# Mutational analysis of a minibinder against a DUF302 protein

The starting design was a 91-residue helical minibinder directed at a DUF302 domain-containing protein from Pseudomonadota.

Target sequence: MQRFLTILTAFLFLSGAAQALEPREGWVIHDTDKGFDALVEAVREAVKTAPIAIVTQASASDGARGQGITIPGNRIFGLYRNDYARRMLAASVAAGIEAPIRLYVTEDSDGTATLSYKTPTAVFTPYFDEGGDDLRALASELDDVFKTVAETAIAE

Starting binder sequence: SKEKLAEKAKELIISIALNGRIELKDDFIEVLEEFADEDADKALKFVFGVMLDLYEEAEKEGDGEVIFRLSALGEAAFQAFMSYSLEEALQ

This is the structural model for those sequences.
């Protein structure tokens, strides 16, 4: 009984769930039909027309490829705007550790890609007692900027 | 003028990232700070726009040296903008 159930459980895990980002509180997750490189380019293009800048990028898959190791694509984009940073730091210097807030592109096992991010409200929630209504208002405005960038990227 | 500062910033980014003139980093930061003093939002968008365009071309060419230098230069520029934003916030 126990061994049969264990084998079936392991098979289900291997066949079903290991490769996709699962829903989690505070995240927006867009599982797209785009390939990884196409979604990365779509995010870059979406930001070019948005009132925010990509100031950092990181990719463990590119780093691994440079060492001759292939892993599924991943890329992090750090987004930043001066006036938002000033308002954030004026409300909570501690919240500064969270800048730049990131968008994340991951390659799924079927070769399509997912665009995800922690909402700015979720990111700044630990600082709201310190940052008050000014930080809450900033977080809400950034939520809209991230939503627009993400929806533009997935629509292209 | 902002246009002259933007042109000089782009020239320095190209010299450092594409031509390996890494000794020009302090000159770039100085120009960046002057540009940001005139128009911080334009400076941010323009400088990181130039770097993003060069980064995309370097990826297509598989030029890891250019990618590395752009990443390092981007980090320095980001630190300059964060310092600027902190100074503004504390006033």
């Amino acid at each position: 009984m126990q061994r049969f159930l264990t084998i079936l459980t392991a098979f289900l895990f291997l066949s079903g769930a290991a490769q996709a980002l699962e829903p989690r509180e505070g995240w927006v997750i867009h599982d797209t039909d785009k390939g990884f490189d196409a979604l990365v380019e779509a995010v870059r293009e979406a930001v070019k027309t948005a009132p925010i800048a990509i100031v950092t990028q990181a990719s463990a898959s590119d780093g691994a490829r440079g060492q001759g190791i292939t892993i599924p694509g991943n890329r992090i984009f750090g987004l930043y705007r001066n006036d938002y940073a000033r308002r954030m730091l004026a409300a909570s210097v501690a919240a500064g550790i969270e800048a730049p807030i990131r968008l994340y592109v991951t390659e799924d096992s079927d070769g399509t890609a997912t665009l995800s991010y922690k909402t700015p409200t979720a990111v700044f929630t630990p600082y709201f007692d310190e940052g008050g209504d000014d930080l809450r208002a900033l977080a809400s405005e950034l939520d809209d900027v991230f939503k627009t960038v993400a929806e533009t990227a997935i629509a292209e | 003028s902002k246009e002259k500062l933007a042109e000089k910033a782009k020239e320095l980014i190209i010299s450092i990232a594409l031509n390996g003139r890494i000794e020009l980093k302090d000159d770039f930061i100085e120009v960046l700070e002057e540009f940001a003093d005139e128009d911080a939002d334009k400076a941010l968008k323009f400088v990181f726009g130039v770097m993003l365009d060069l980064y995309e071309e370097a990826e297509k060419e598989g030029d890891g040296e250019v990618i590395f230098r752009l990443s390092a230069l981007g980090e320095a520029a980001f630190q300059a903008f964060m310092s600027y934003s902190l100074e503004e916030a504390l006033q």

The binder rested on the target through helices 3 and 4. Helix 3 ran from target Asn82, past the strand bearing Val55, to the helix bearing Arg44 and Lys48. Helix 4 covered target Tyr80, Pro100 and the helix containing Arg86 and Leu89.

All structures and binding outcomes were computed from models, not measured. Each variant was built on and compared with the incumbent, the best design at that point. Mutations always refer to the binder.

## Ser71Glu and Gly74Ser

In helix 4, Ser71 had no steady target contact and Gly74 grazed target Val55. Put simply, Ser71Glu with Gly74Ser was predicted to make the binder stick more tightly, and both were carried forward. Glu71 brushed target Gln57, while Ser74 still only grazed Val55. These light contacts did not explain the gain, although replacing glycine may have steadied the helix.

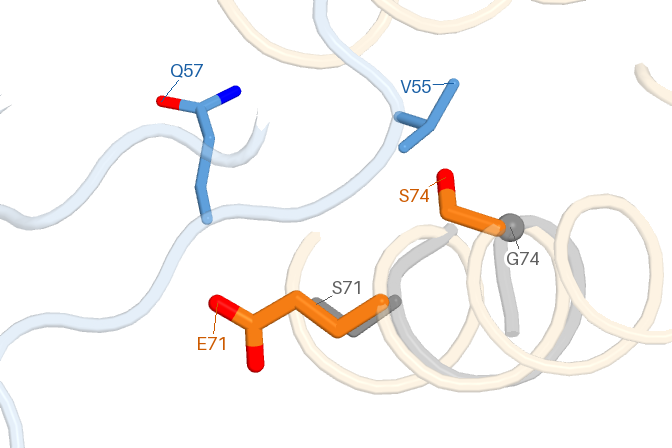
Ser71Glu and Gly74Ser near target Val55 and Gln57, with old side chains in gray, new ones in orange and target residues in blue. These views use one predicted model apiece and draw its polar contacts as dashes; the description keeps to bonds found in a majority of the models.

## Met82Leu

Met82, in helix 4, lay against target Tyr80 and Ala99. In silico, Met82Leu lowered affinity and was discarded. Leucine made only glancing contact with target Tyr80 and Leu89, suggesting that the shorter, branched side chain fitted this nonpolar patch less well.

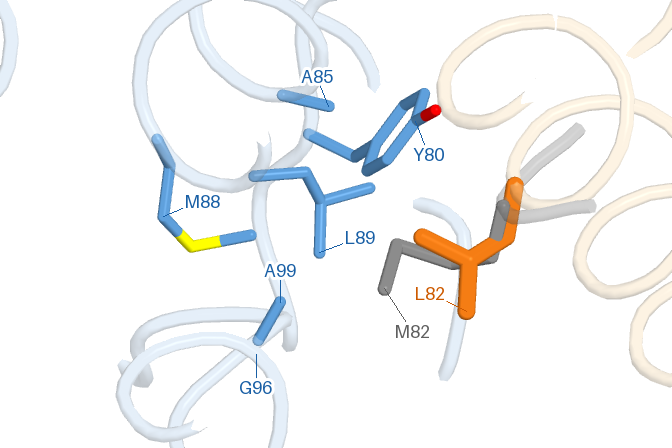
Met82Leu among target Tyr80, Leu89, Gly96 and Ala99.

## Leu52Lys and Glu56Ser

In helix 3, Leu52 rested on target Arg44 and Lys48. Glu56 also touched Arg44 and formed a salt bridge with Lys48, close to the like charge of target Glu45. With both mutations, predicted binding deteriorated sharply, and the incumbent stayed. The variant could not be placed reliably on the target. Adding a positive charge and removing a negative one beside two basic residues was a plausible cause.

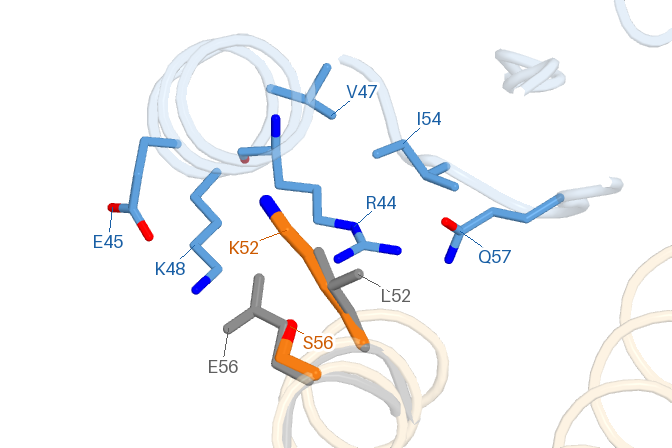
Leu52Lys and Glu56Ser near target Arg44, Glu45 and Lys48, with the variant superimposed on the earlier design's pose.

## Phe48Leu and Glu88Phe

Phe48, in helix 3, covered target Val55, and Glu88, in helix 4, leaned on target Arg86. The double mutant's computed affinity was far lower than the incumbent's, so it was dropped. Both new side chains kept those partners, but binder Leu44 lost target Ala53, and binder Lys45 lost hydrogen bonds to the backbone of target Ala50 and Ile52. Helix 3 may have shifted, though neither mutation could be singled out.

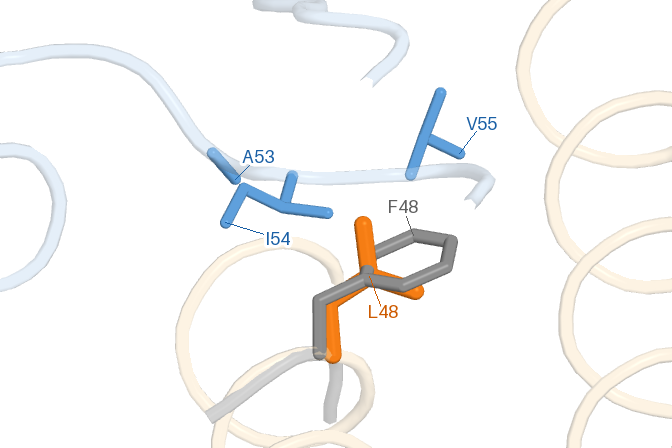
Phe48Leu beside target Ala53, Ile54 and Val55.

## Leu52Asp

This mutation put an acid in place of the leucine resting on target Arg44 and Lys48. The variant was expected to fall short of the incumbent in binding and was not kept. Asp52 gained a salt bridge to target Arg44 and a hydrogen bond to Gln57, but left Lys48, and binder Tyr55 lost its hydrogen bond to target Arg75. Nonpolar contact with the long stems of arginine and lysine was probably worth more here than charge pairing.

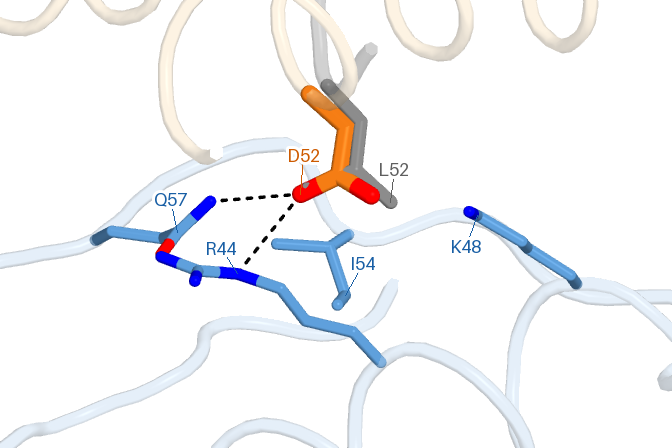
Leu52Asp among target Arg44, Lys48, Ile54 and Gln57.

## Asp53Trp and Ala89Tyr

Asp53, in helix 3, formed a salt bridge with target Lys48. Ala89, near the end of helix 4, nestled against target Arg86, Leu89 and Ala90. Together the mutations were predicted to loosen binding, and neither was retained. Trp53 found no steady partner, Tyr89 lost target Arg86, and binder Ser85 lost target Ala85. The missing salt bridge, the added bulk at 89, or both could have been responsible.

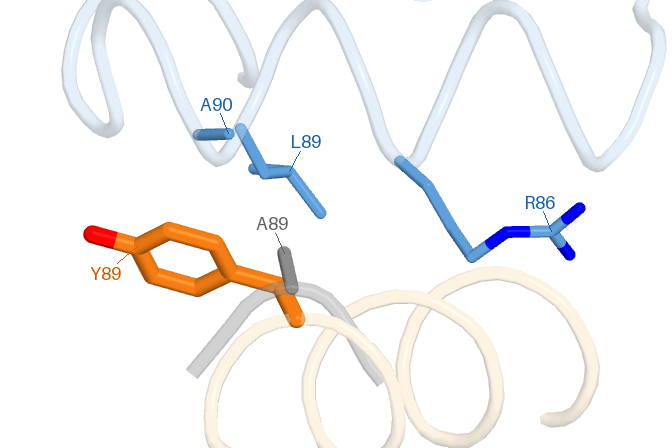
Ala89Tyr against target Arg86, Leu89 and Ala90.

## Glu75Lys and Ala89Tyr

Here Ala89Tyr was paired with a charge reversal at Glu75, a helix 4 residue that skimmed target Thr56. In silico, the pair reduced affinity, leaving the incumbent in place. Lys75 made no steady contact, and Tyr89 reached target Val93 but again lost Arg86. Binder Tyr55 lost target Gln57, and binder Phe81 lost Tyr80. Both Tyr89 variants were consistent with a preference for a small residue, but neither isolated it.

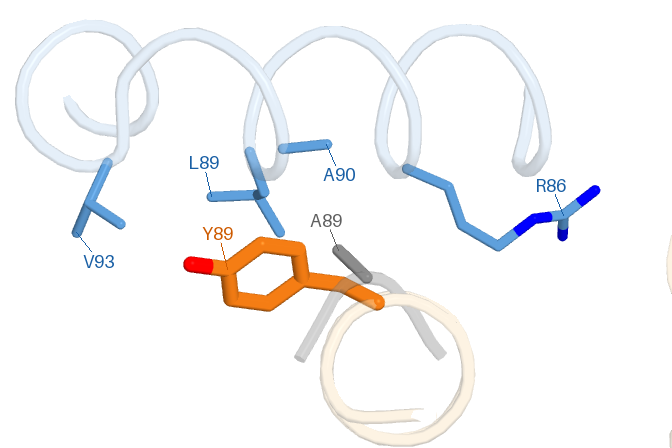
Ala89Tyr with target Arg86, Leu89, Ala90 and Val93.

## Glu59Asp and Ser85Asp

Glu59, in helix 3, formed salt bridges with target Arg44 and Arg75, near the like-charged Asp62. Ser85, in helix 4, hydrogen-bonded to target Tyr80 and touched Ala85 and Arg86. Predicted binding improved with the two mutations, and this variant became the incumbent. Asp59 kept the same partners. Asp85 preserved the Tyr80 hydrogen bond while adding contact with target Asn82 and a salt bridge to Arg86, a plausible source of the gain. Elsewhere, binder Met82 reached target Gly96, while binder Tyr55 lost Arg75 and binder Phe81 drew back from Tyr80.

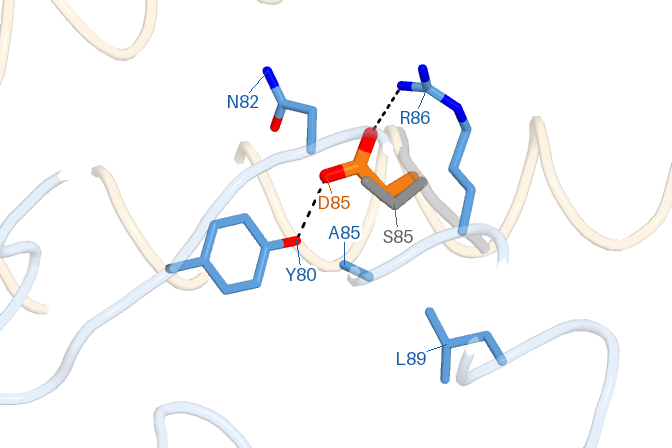
Ser85Asp among target Tyr80, Asn82, Ala85 and Arg86.

## Leu44His and Met82Phe

Leu44, in helix 3, sat against target Ala53, Tyr80, Arg81 and Asn82, while Met82 now met target Leu89, Gly96 and Ala99. This variant's modelled affinity was much lower than the incumbent's, and it was set aside. Phe82 kept its partners and added target Tyr80. His44 hydrogen-bonded to target Asn82 but lost Ala53 and Arg81, and binder Ala40 and Lys45 lost backbone hydrogen bonds. A polar ring at 44 may have unseated helix 3, though crowding at 82 could not be excluded.

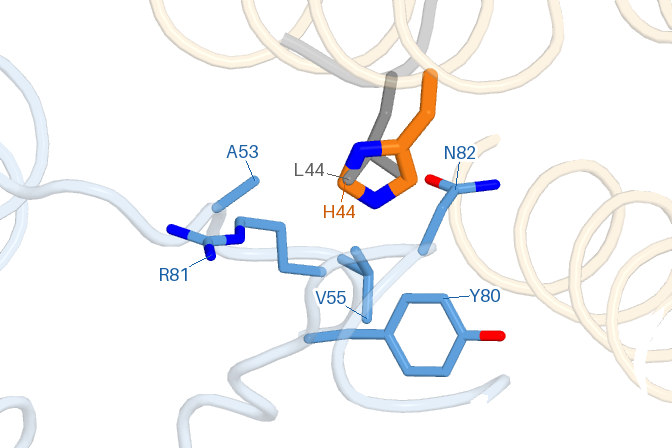
Leu44His among target Ala53, Tyr80, Arg81 and Asn82.

## Phe81Arg

Phe81, in helix 4, had only marginal contact with target Tyr80 and Asn82. Given Phe81Arg, the variant was expected to bind less well than the incumbent and was rejected. Arginine was equally peripheral, and binder Tyr55 regained its hydrogen bond to target Arg75, so the contacts did not account for the decline.

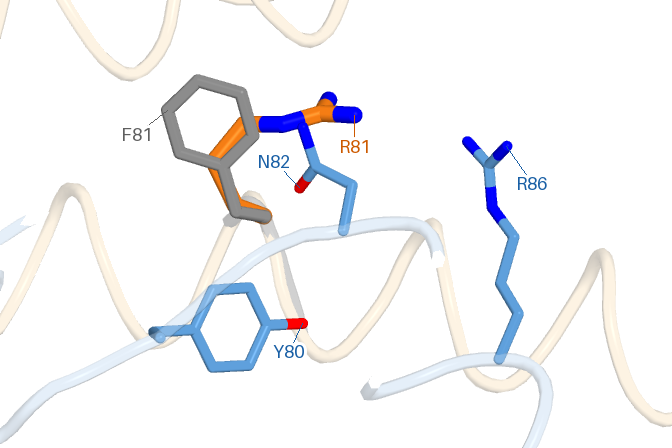
Phe81Arg near target Tyr80, Asn82 and Arg86.

## Leu44Ser and Met82Leu

These mutations shortened the side chains facing the target's Ala53/Tyr80 and Leu89/Ala99 patches, respectively. The binder was predicted to hold on less tightly, and the incumbent remained. Ser44 made only a hydrogen bond to target Asn82, Leu82 touched only Tyr80, and binder Ala40 lost its bond to Asn82. New polar contacts from binder Asp41 to target Asp83 and Arg86 apparently did not offset the lost packing. Because Met82Leu had been unfavorable alone, the cost of Leu44Ser was uncertain.

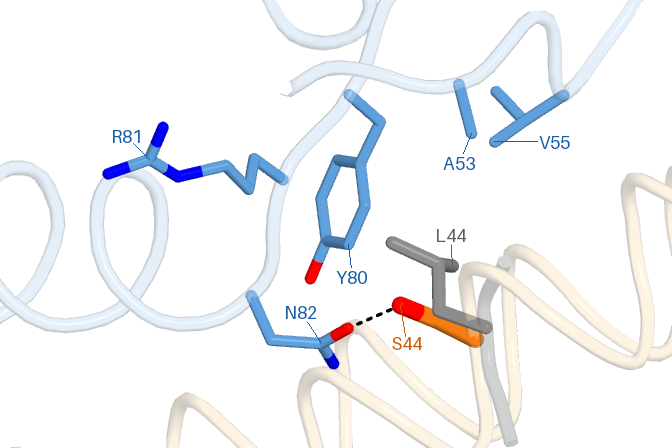
Leu44Ser with target Ala53, Tyr80, Arg81 and Asn82.

## Phe78Trp

Phe78, in helix 4, was surrounded by target Val55, Thr56, Tyr80 and Pro100. In silico, Phe78Trp weakened binding and was not adopted. Tryptophan lost target Thr56 and gained Ala99, which binder Met82 no longer touched. The larger ring probably competed with its neighbor for space.

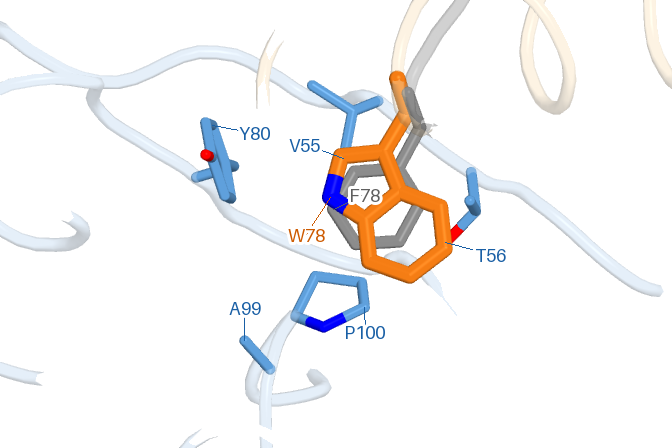
Phe78Trp among target Val55, Thr56, Tyr80, Ala99 and Pro100.

## Gly64Leu

Gly64, at the start of helix 4, made no steady target contact. With Gly64Leu, predicted binding improved, and the mutation was carried forward. Leucine settled against target Asp62 and Arg65. Binder Phe68 also gained target Asp62 and Gly63, and binder Tyr55 gained Arg44, although binder Lys45 lost its bond to the target Ile52 backbone. The gain likely came from extending the interface onto this target helix.

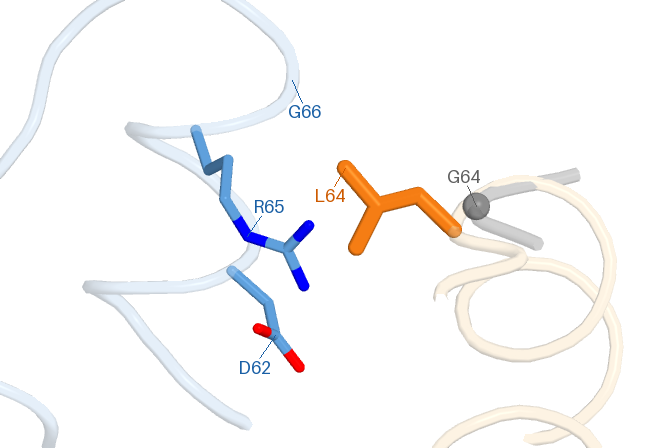
Gly64Leu against target Asp62, Arg65 and Gly66.

## Phe48Trp and Phe81Tyr

Phe48 lay on target Val55, and Phe81 grazed target Tyr80 and Asn82. The variant's computed affinity was far below the incumbent's, and it was discarded. Trp48 added target Ile54 and a hydrogen bond to the Val55 backbone, and Tyr81 pressed on Tyr80. However, binder Ala40, Glu56 and Met82 lost their links to target Asn82, Lys48 and Gly96, respectively. The larger side chains may have shifted the binder, trading established contacts for new ones.

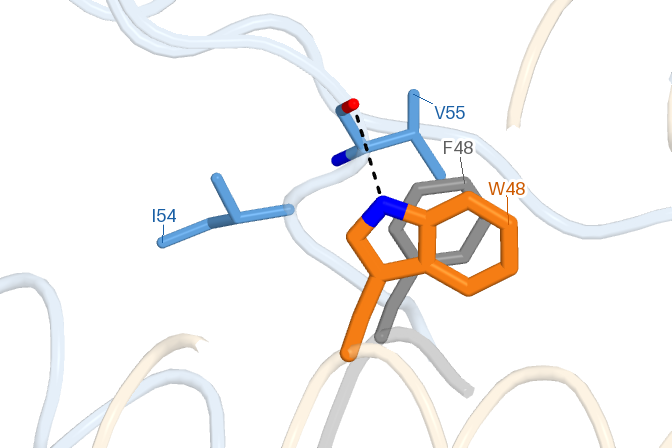
Phe48Trp beside target Ile54 and Val55.

## Asp59Glu

In the incumbent, Asp59 formed a salt bridge with target Arg44, close to Asp62. Reverting it to glutamate was expected to leave binding about the same, so Asp59 stayed. Glu59 added packing against target Arg44 and a salt bridge to Arg75, but remained near Asp62. Either acid appeared adequate, which suggested that Ser85Asp had supplied the earlier joint gain.

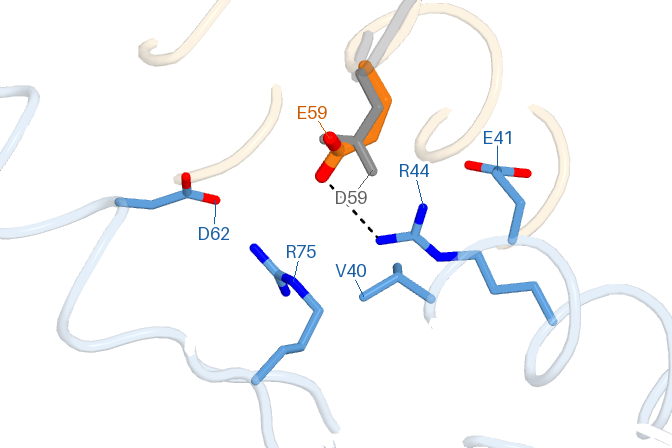
Asp59Glu among target Arg44, Asp62 and Arg75.

## The final design

The best design carried Glu59Asp, Gly64Leu, Ser71Glu, Gly74Ser and Ser85Asp. It was predicted to bind far better than the starting design, with a confidently modelled interface in which Glu71 also formed a salt bridge with target Arg75.

Final binder sequence: SKEKLAEKAKELIISIALNGRIELKDDFIEVLEEFADEDADKALKFVFGVMLDLYEEADKEGDLEVIFRLEALSEAAFQAFMSYDLEEALQ

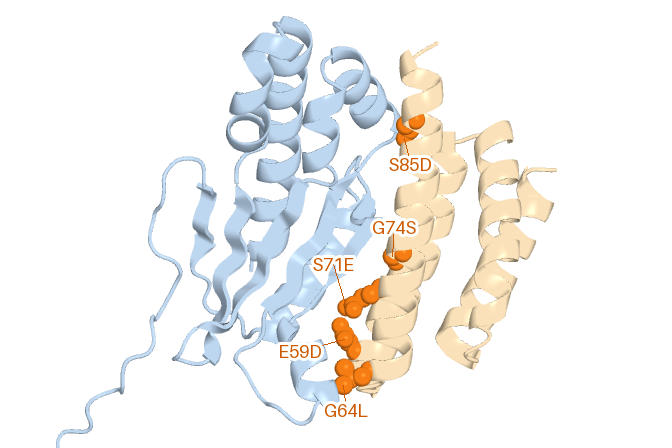
The final complex, with the target in pale blue, the binder in pale orange and side chains that differ from the start as orange spheres.

## What the target wants from a binder

The predictions favored closely fitted nonpolar side chains: Phe78 between target Val55, Tyr80 and Pro100, Met82 by Leu89 and Ala99, Leu52 on Arg44 and Lys48, and Leu64 on Asp62 and Arg65. Phe81 was preferred to arginine. Paired mutations gave less certain support for Leu44, Phe48 and a small residue at 89.

Around this core, the favored designs presented acids to the target's basic residues: Asp53 and Glu56 to Lys48, either acid at 59 to Arg44, Glu71 to Arg75, and Asp85 to Arg86. The predictions argued against charged residues at 52, enlarging Phe78 to tryptophan and swapping Met82 for leucine and, more tentatively, against polar residues at 44 or resizing Phe48. A new hydrogen bond or salt bridge was most promising when existing packing survived alongside it.